Nanobody substitutions against an HCP-like protein

The surface that the binder covers is mostly helical, with aromatic and aliphatic side chains lying among acidic and polar ones. It belongs to an HCP-like protein from Diversispora epigaea, possibly a single domain of it. Every structure and outcome here comes from a prediction model, and nobody has measured binding.

Target sequence: MCYEDGIGTIKDEEKAFQWYLKSAEGGYSNAQFNLAVCYDNGIGTIKDEEKTFQWYLKSAEGGDIKGQCNLAICYDNGIGTIKDEEKAFQWYLKSAEGGILKDNTILPYVMIMGLEP

Starting nanobody: EVQLVESGGGLVQAGGFLRLSCELRGSSFDNSIDAWFRQAPGKEREFVAGMRHNTYYAEFVKGRFTISRDNAKSTVYLQMSSLKPEDTAIYFCARLDIPETRLDGSIEVYWGRGTQVTVSS

Modelled complex:
Amino acid sequence: MCYEDGIGTIKDEEKAFQWYLKSAEGGYSNAQFNLAVCYDNGIGTIKDEEKTFQWYLKSAEGGDIKGQCNLAICYDNGIGTIKDEEKAFQWYLKSAEGGILKDNTILPYVMIMGLEP
Amino acid sequence: EVQLVESGGGLVQAGGFLRLSCELRGSSFDNSIDAWFRQAPGKEREFVAGMRHNTYYAEFVKGRFTISRDNAKSTVYLQMSSLKPEDTAIYFCARLDIPETRLDGSIEVYWGRGTQVTVSS
Repeated sequence: MCYEDGIGTIKDEEKAFQWYLKSAEGGYSNAQFNLAVCYDNGIGTIKDEEKTFQWYLKSAEGGDIKGQCNLAICYDNGIGTIKDEEKAFQWYLKSAEGGILKDNTILPYVMIMGLEP
Repeated sequence: EVQLVESGGGLVQAGGFLRLSCELRGSSFDNSIDAWFRQAPGKEREFVAGMRHNTYYAEFVKGRFTISRDNAKSTVYLQMSSLKPEDTAIYFCARLDIPETRLDGSIEVYWGRGTQVTVSS
């Protein structure tokens, strides 16, 4: 039993976990990503690989690029799920596609208009 | 710095074939995904074919395109056959480096400039 509630760092982690939990249950994919990070690293909660996988899955389905990458890693390494190379490949690609839209929104248009060397 | 240089595009008649090449410069082939994407005018970039330990193809490609890799030449190929006008697009190769660190939420993605494939009726 903890006789003194909260070492300052521990209380801050528990507050962060509860905030991410509330936000993640509200459907925010970036909060779902951070909640999965909490379960993966034991931040404000006990480590839990199944919850790590579940919240990365929700984050990824919600369109969070980091969640998609980490979901792919979960399938690739069997974290909270059975290893599945095909699903890992699909989620790595989806994460990469999202990066294109953020980083190259103008470049594809320019290349389509015939500025190709 | 990693650079990807596509070549082999051009104008071809329907039913024809092309081989696209993507040369990687400044990188090794350790534990990565190599892929081809395409983008037609007014459409989003879409996956065509990719490989890691196995090969994977978009459903629209089934049986017509083959991805391969020559590690000695640091080159990835897309062999295209039975080409259709709807295959007209800019084709991009991509390299995804699989993260060494566990669950950090990022991957390194490298894109080529693209090569035009135009398939006439």

Numbering runs sequentially along each chain and follows no antibody scheme. Each candidate is built on the best design so far and compared with it. Substitutions are always in the binder, in the loops CDR1, CDR2 and CDR3.

1. In the starting binder, Ile33 of CDR1 packs against target Phe89 and Tyr92, and Ile107 of CDR3 against target Cys69 and Tyr92. Does predicted binding improve with I33V and I107M? Prediction: no, it is on a par, and the starting design stays. Val33 keeps the aromatic contacts, and Met107 also reaches target Ser95 and Ala96. The binder shifts, however, and its His53 loses a hydrogen bond to target Glu85, perhaps offsetting the added packing.

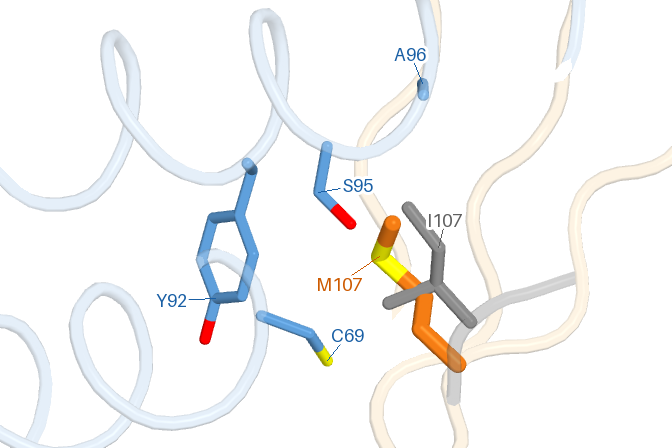
I107M with target Cys69, Tyr92, Ser95 and Ala96, showing the old side chain in gray, the new in orange and the target's residues in blue. The close-ups each come from a single predicted structure, whose polar contacts are dashed; only those that persist from model to model count as bonds in the text.

2. Binder Ser32 in CDR1 has no steady contact, while Ile107 lies against target Cys69 and Tyr92. Are S32A and I107L likely to reinforce the interaction? Prediction: yes, likely reinforced, and both are carried forward. Ala32 makes no steady contact either, and Leu107 packs against target Tyr92, Ser95 and Ala96. In the shifted pose, binder Arg102 gains a backbone hydrogen bond to target Asn70, and binder Leu103 meets target Asn41. Better seating of CDR3 may explain the gain, though neither substitution is tested alone.

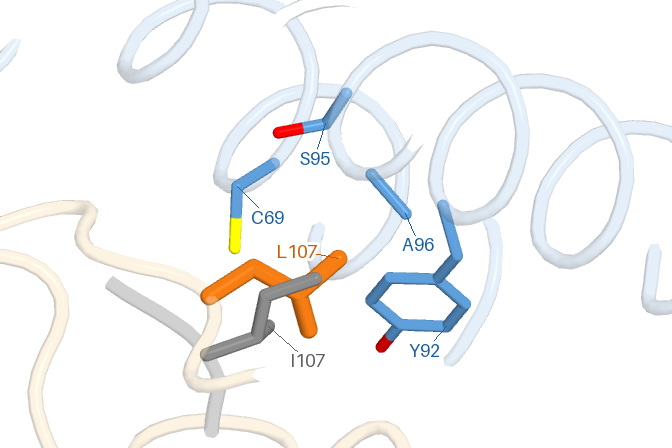
I107L with target Cys69, Tyr92, Ser95 and Ala96.

3. In CDR3, Pro99 rests on target Cys69 and Val109 on target Ala96. Do P99L and V109W represent an improvement in modelled binding? Prediction: no, a large regression, and candidate 2 stays. Neither new side chain finds a steady contact. The binder moves, losing its hydrogen bonds to target Glu85 and Asn70 and the packing of its Leu96. The bulkier pair probably fits poorly where the smaller residues sat.

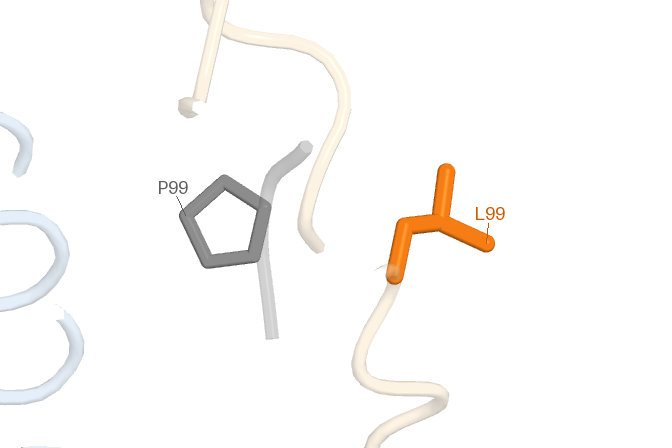
P99L, with the old binder laid onto the new pose and no target residue near enough to draw.

4. Arg52 in CDR2 forms a salt bridge with target Asp76, and Leu96 in CDR3 packs against target Ala96. What verdict describes the predicted effect of R52K and L96R on binding? Prediction: decline, so candidate 2 stays. Lys52 keeps the bridge, and Arg96 adds hydrogen bonds to target Ser95 and the backbone of target Tyr92. CDR2 rearranges around target Glu85, gaining hydrogen bonds, but CDR3 loses the Pro99 packing and the bond to target Asn70. The new polar contacts apparently do not repay those losses.

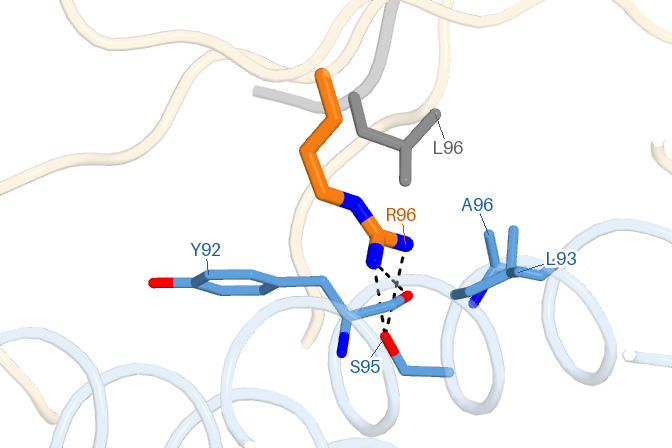
L96R with target Tyr92, Leu93, Ser95 and Ala96.

5. Tyr56 in CDR2 packs against target Glu86 and Phe89, while Gly105 in CDR3 grazes target Phe33, Ile65, Lys66, Cys69 and Asn70. Should Y56F and G105D strengthen or weaken the modelled complex? Prediction: they weaken it, and candidate 2 stays. Phe56 keeps the packing, but Asp105 only brushes target Lys66, and binder Leu103 leaves target Asn41. A charged side chain may crowd the spot that glycine occupied, although the missing tyrosine hydroxyl could also matter.

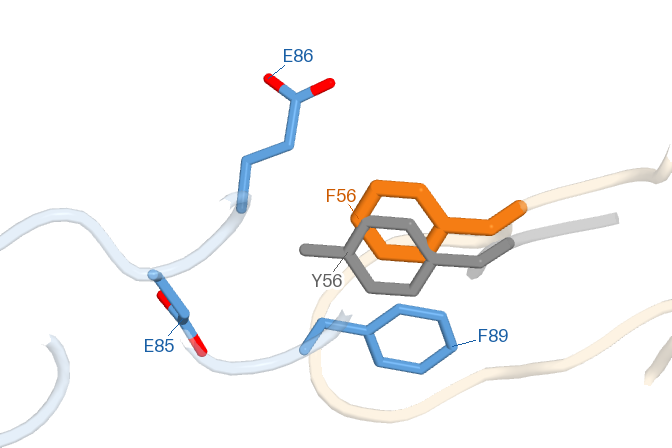
Y56F with target Glu85, Glu86 and Phe89.

6. Asn54 in CDR2 hydrogen-bonds to target Glu85, and Asp104 in CDR3 just reaches target Lys66. Is predicted binding better with N54A and D104A? Prediction: no, it is about level, and candidate 2 stays. The pose shifts, and neither alanine has a steady contact. These polar contacts seem dispensable, perhaps because water can replace them.

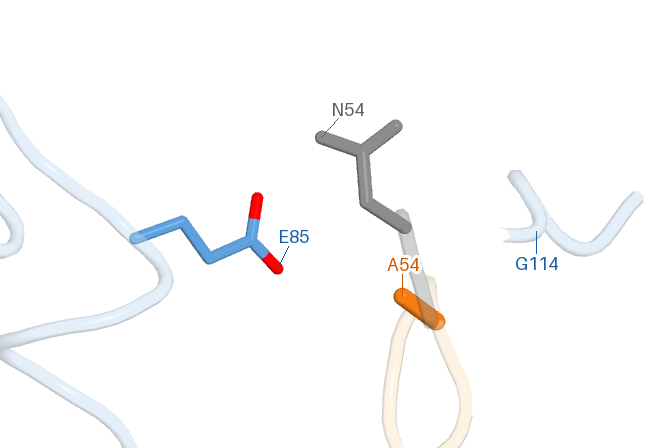
N54A with target Glu85 and Gly114.

7. Binder Arg52 still pairs with target Asp76, and Asp104 still skims target Lys66. Are R52H and D104E likely to reinforce the interaction? Prediction: yes, likely reinforced, and both are carried forward. His52 gives up the salt bridge and only grazes target Asp76, Phe89 and Tyr92, while Glu104 brushes target Phe33 and Lys66. As the pose shifts, binder Arg102 leaves target Ile79. These contacts do not explain the gain, but the bridge appears unnecessary.

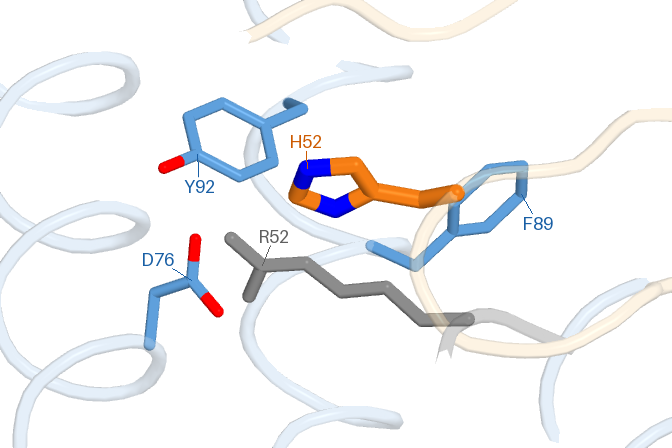
R52H with target Asp76, Phe89 and Tyr92.

8. Binder His52 lies lightly against target Asp76, Phe89 and Tyr92, and Leu107 now packs against target Cys69, Tyr92, Ser95 and Ala96. Do H52W and L107N represent an improvement in modelled binding? Prediction: no, a large regression, and candidate 7 stays. Trp52 packs against its neighbors and target Ala88, but Asn107 retains only target Cys69. Binder Ile98 loses target Ile73, and binder Asn54 its hydrogen bond. A polar amide probably suits this largely nonpolar patch poorly, and tryptophan's bulk may also displace the binder.

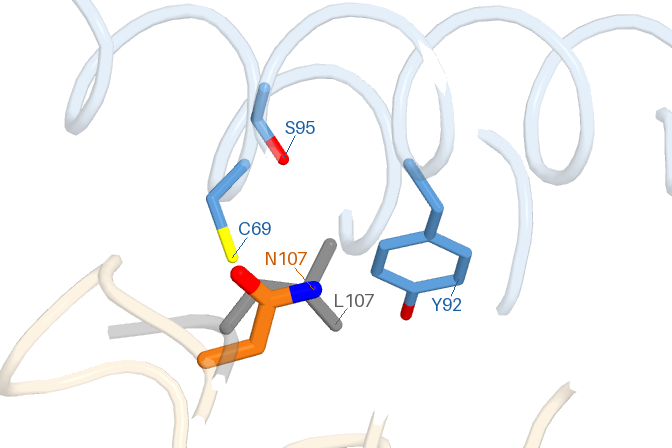
L107N with target Cys69, Tyr92 and Ser95, the old binder laid onto the new pose.

9. Binder Ile33 covers target Phe89 and Tyr92, and Tyr56 covers target Glu86 and Phe89. What do I33S and Y56N do to predicted binding? Prediction: decline, and a steep one, so candidate 7 stays. The model can no longer place the binder with confidence. Both substitutions put small polar groups where nonpolar surface met target Phe89, which suggests that covering this ring helps anchor the complex.

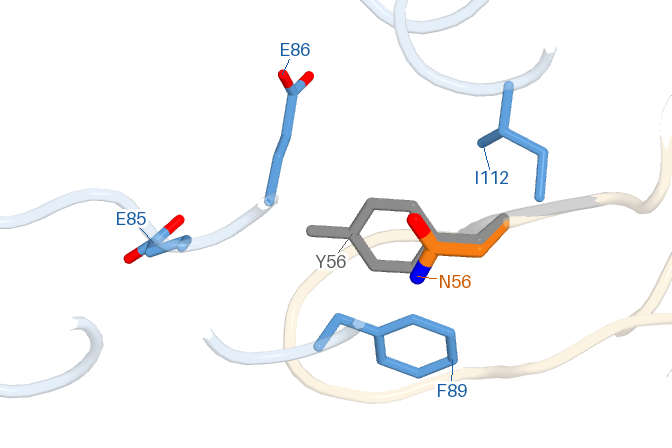
Y56N laid onto the earlier design's pose, with target Glu85, Glu86, Phe89 and Ile112.

10. In CDR3, Pro99 now packs against target Cys69 and Ile73, and Leu103 against target Asn41. Should P99W and L103M strengthen or weaken the modelled complex? Prediction: they do neither, and candidate 7 stays. Trp99 has no steady contact, and binder Arg102 loses its salt bridge to target Asp40 and its bond to target Asn70. However, Met103 adds a backbone hydrogen bond to target Asn41 and packing against target Ile43, while binder Gly105 takes over at target Asn70. With extra packing from binder His52 and Glu104, this rearrangement may balance the losses.

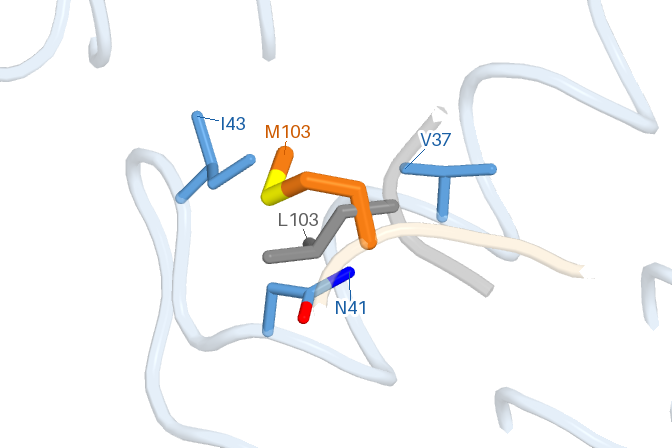
L103M with target Val37, Asn41 and Ile43.

11. In CDR2, His53 hydrogen-bonds to target Asp76 and lies against target Glu85, while Tyr56 packs against target Glu86 and Phe89. Does predicted binding improve with H53K and Y56K? Prediction: no, it declines, and candidate 7 stays. The lysines form salt bridges with target Asp76 and Glu86, but Lys53 also approaches the like charge of target Lys83. The binder shifts, its framework Phe37 and Phe47 leaving target Glu97 and Phe89, respectively. Repulsion and lost packing plausibly outweigh the new bridges.

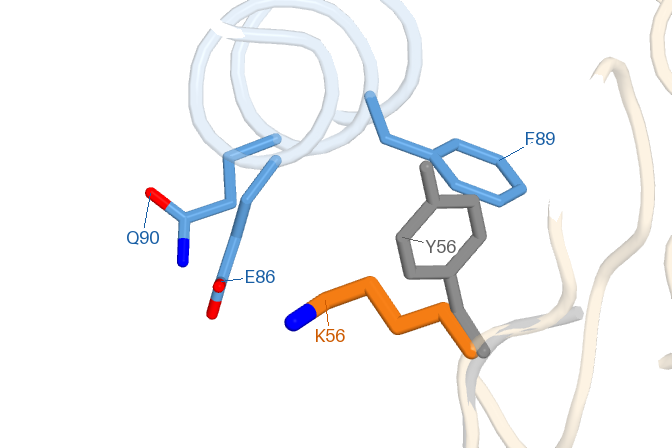
Y56K with target Glu86, Phe89 and Gln90, the old binder laid onto the new pose.

12. In CDR3, Thr101 has no steady contact, and Ser106 only grazes target Cys69. Are T101S and S106I likely to reinforce the interaction? Prediction: yes, likely reinforced, and both are carried forward. Ser101 remains without a steady partner, and Ile106 touches target Cys69 just as lightly. The contacts offer no explanation, though an effect on the loop's own shape is possible.

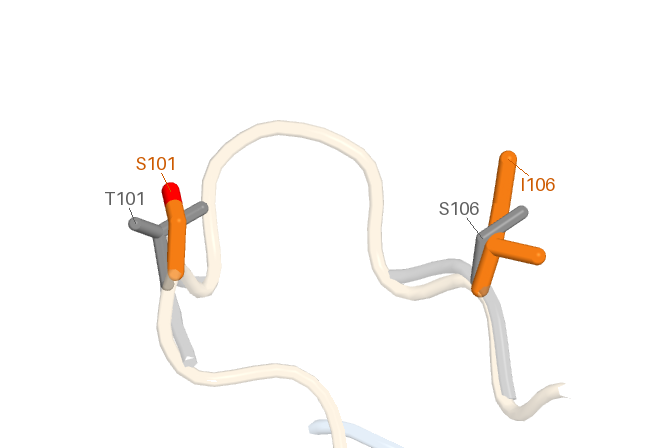
S106I and T101S, with no target residue near enough to draw.

13. In CDR1, neither Phe29 nor Asp34 touches the target steadily. Do F29Y and D34L represent an improvement in modelled binding? Prediction: no, it is neither better nor worse, and candidate 12 stays. The new residues also lack steady contacts, which probably explains the indifference. Binder Phe47 loses its packing against target Tyr109 at no evident cost.

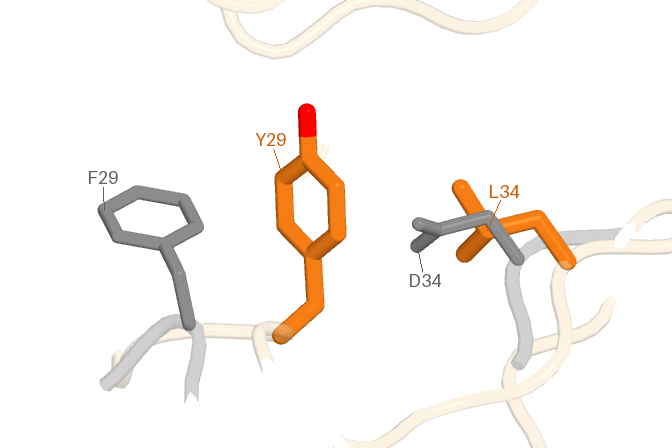
F29Y and D34L, with no target residue close enough to show.

14. In CDR3, Ile98 packs against target Ile73 and Tyr92. Binder Arg102 lies along target Asp40, Asn70 and Ile73, with a salt bridge to the first and a backbone hydrogen bond to the second. What verdict describes the predicted effect of I98V and R102I on binding? Prediction: decline, a large one, so candidate 12 stays. Val98 retains only target Tyr92, and Ile102 merely brushes target Ile73. Binder Tyr56 also loses a hydrogen bond to the backbone of target Glu85. The shorter side chains probably cannot span this surface, and isoleucine cannot pair with an acid.

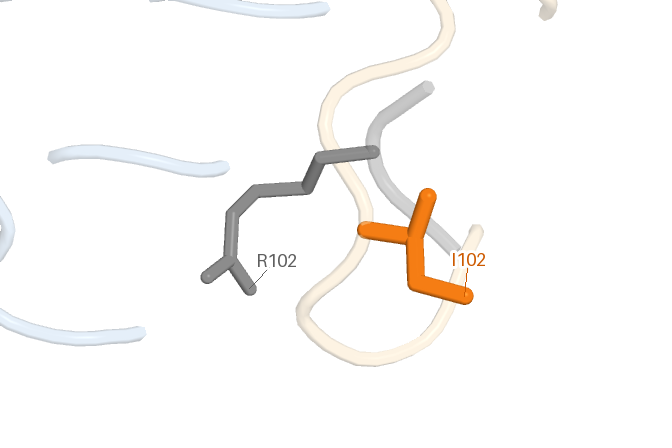
R102I, with the old binder laid onto the new pose and no target residue near enough to draw.

15. Binder His53 hydrogen-bonds to target Asp76 and packs against target Glu85, while binder Leu96 rests on target Ala96. Should H53F and L96I strengthen or weaken the modelled complex? Prediction: they weaken it, and candidate 12 stays. Ile96 keeps its contact, but Phe53 only skims the two acids. The likelier cause is the phenyl ring, which cannot donate a hydrogen bond to a carboxylate.

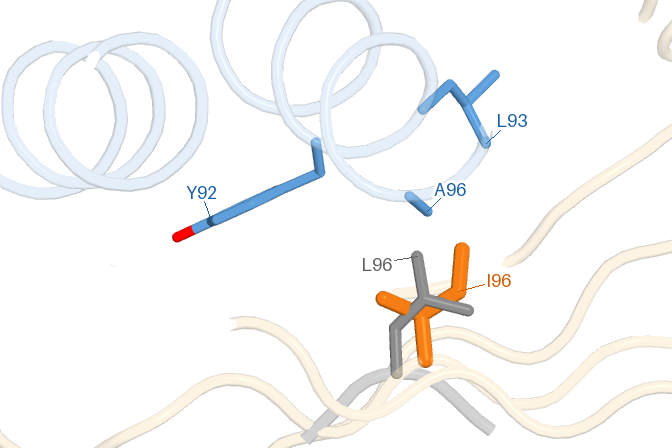
L96I with target Tyr92, Leu93 and Ala96.

16. Binder Leu96 sits against target Ala96, and Ile106 grazes target Cys69. Is predicted binding better with L96I and I106V? Prediction: no, it is on a par, and candidate 12 stays. Both contacts persist, while in the framework Trp111 gains target Ile100 and Phe47 loses target Tyr109. Since L96I is tolerated here, H53F looks more responsible for the previous decline.

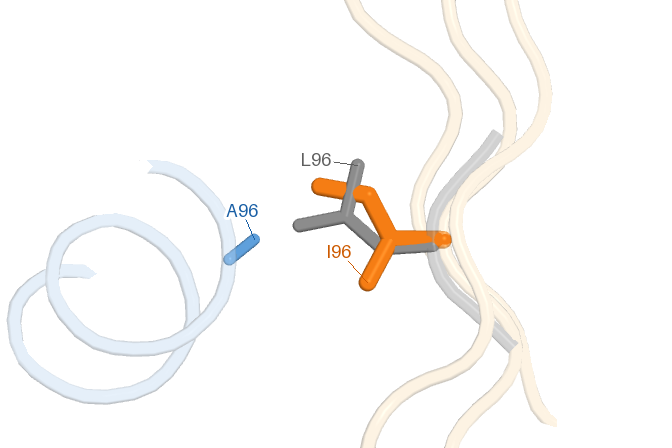
L96I with target Ala96, the old binder laid onto the new pose.

17. Binder Ile98 packs against target Ile73 and Tyr92, and Leu103 now only brushes target Phe33, Val37 and Asn41. Are I98F and L103M likely to reinforce the interaction? Prediction: no, likely much undermined, and candidate 12 stays. Met103 packs against target Val37 and Asn41, and binder His52 gains a hydrogen bond to target Asp76. But Phe98 loses target Ile73, as Val98 did, and binder Leu107 leaves target Ser95. Because L103M was tolerated in candidate 10, suspicion falls on the shape of Phe98.

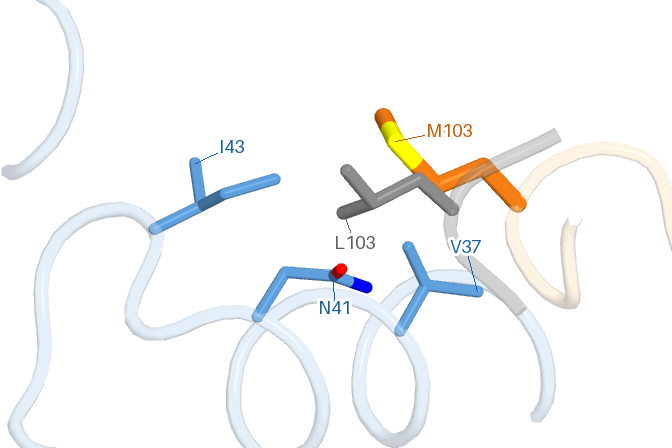
L103M with target Val37, Asn41 and Ile43.

18. Binder Pro99 packs against target Cys69 and Ile73, and Ile106 lightly touches target Cys69. Do P99F and I106L represent an improvement in modelled binding? Prediction: no, a large regression, and candidate 12 stays. Phe99 only grazes target Ile73, and Leu106 remains marginal, though binder His52 and Trp111 gain packing in the shifted pose. Every replacement of Pro99 loses its packing, and perhaps only candidate 10 rearranges enough to compensate.

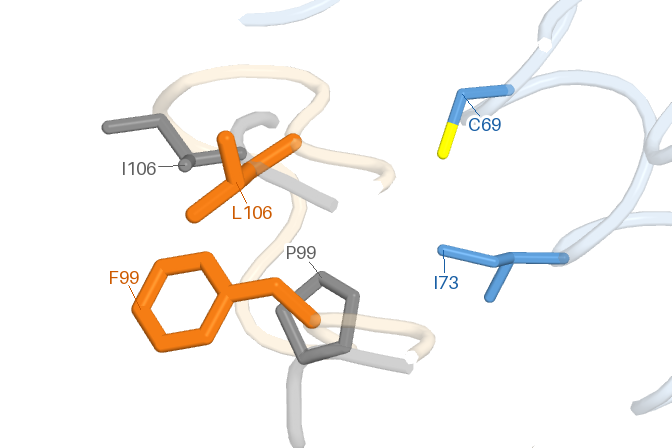
P99F and I106L with target Cys69 and Ile73.

The best design overall is candidate 12, carrying S32A, R52H, T101S, D104E, S106I and I107L. It is predicted to bind far better than the starting nanobody, with a confidently modelled interface.

Final sequence: EVQLVESGGGLVQAGGFLRLSCELRGSSFDNAIDAWFRQAPGKEREFVAGMHHNTYYAEFVKGRFTISRDNAKSTVYLQMSSLKPEDTAIYFCARLDIPESRLEGILEVYWGRGTQVTVSS

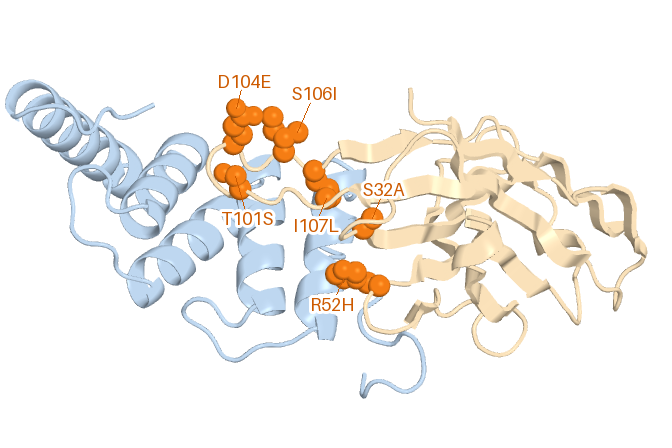
The whole final complex, with the target in pale blue, the binder in pale orange and side chains that differ from the start as orange spheres.

What does this target want from a binder? The predictions favor nonpolar cover over target Phe89 and Tyr92, supplied by binder Ile33, Tyr56, Ile98 and Leu107, with the untested framework residues Phe37 and Phe47 against target Leu93. They favor isoleucine at binder position 98 and proline at 99 to reach target Ile73, and modest aliphatic side chains at 96 and 109 against target Ala96. Among the binder's polar residues, they favor Arg102 toward target Asp40 and Asn70, His53 toward target Asp76, and histidine at 52.

Because substitutions come in pairs, these preferences remain inferences. The predictions argue against small polar residues at binder positions 33, 56 and 107, a change of size at 98, added bulk at 109 and, in most pairings, at 99. They also discourage trading established packing for extra salt bridges or hydrogen bonds.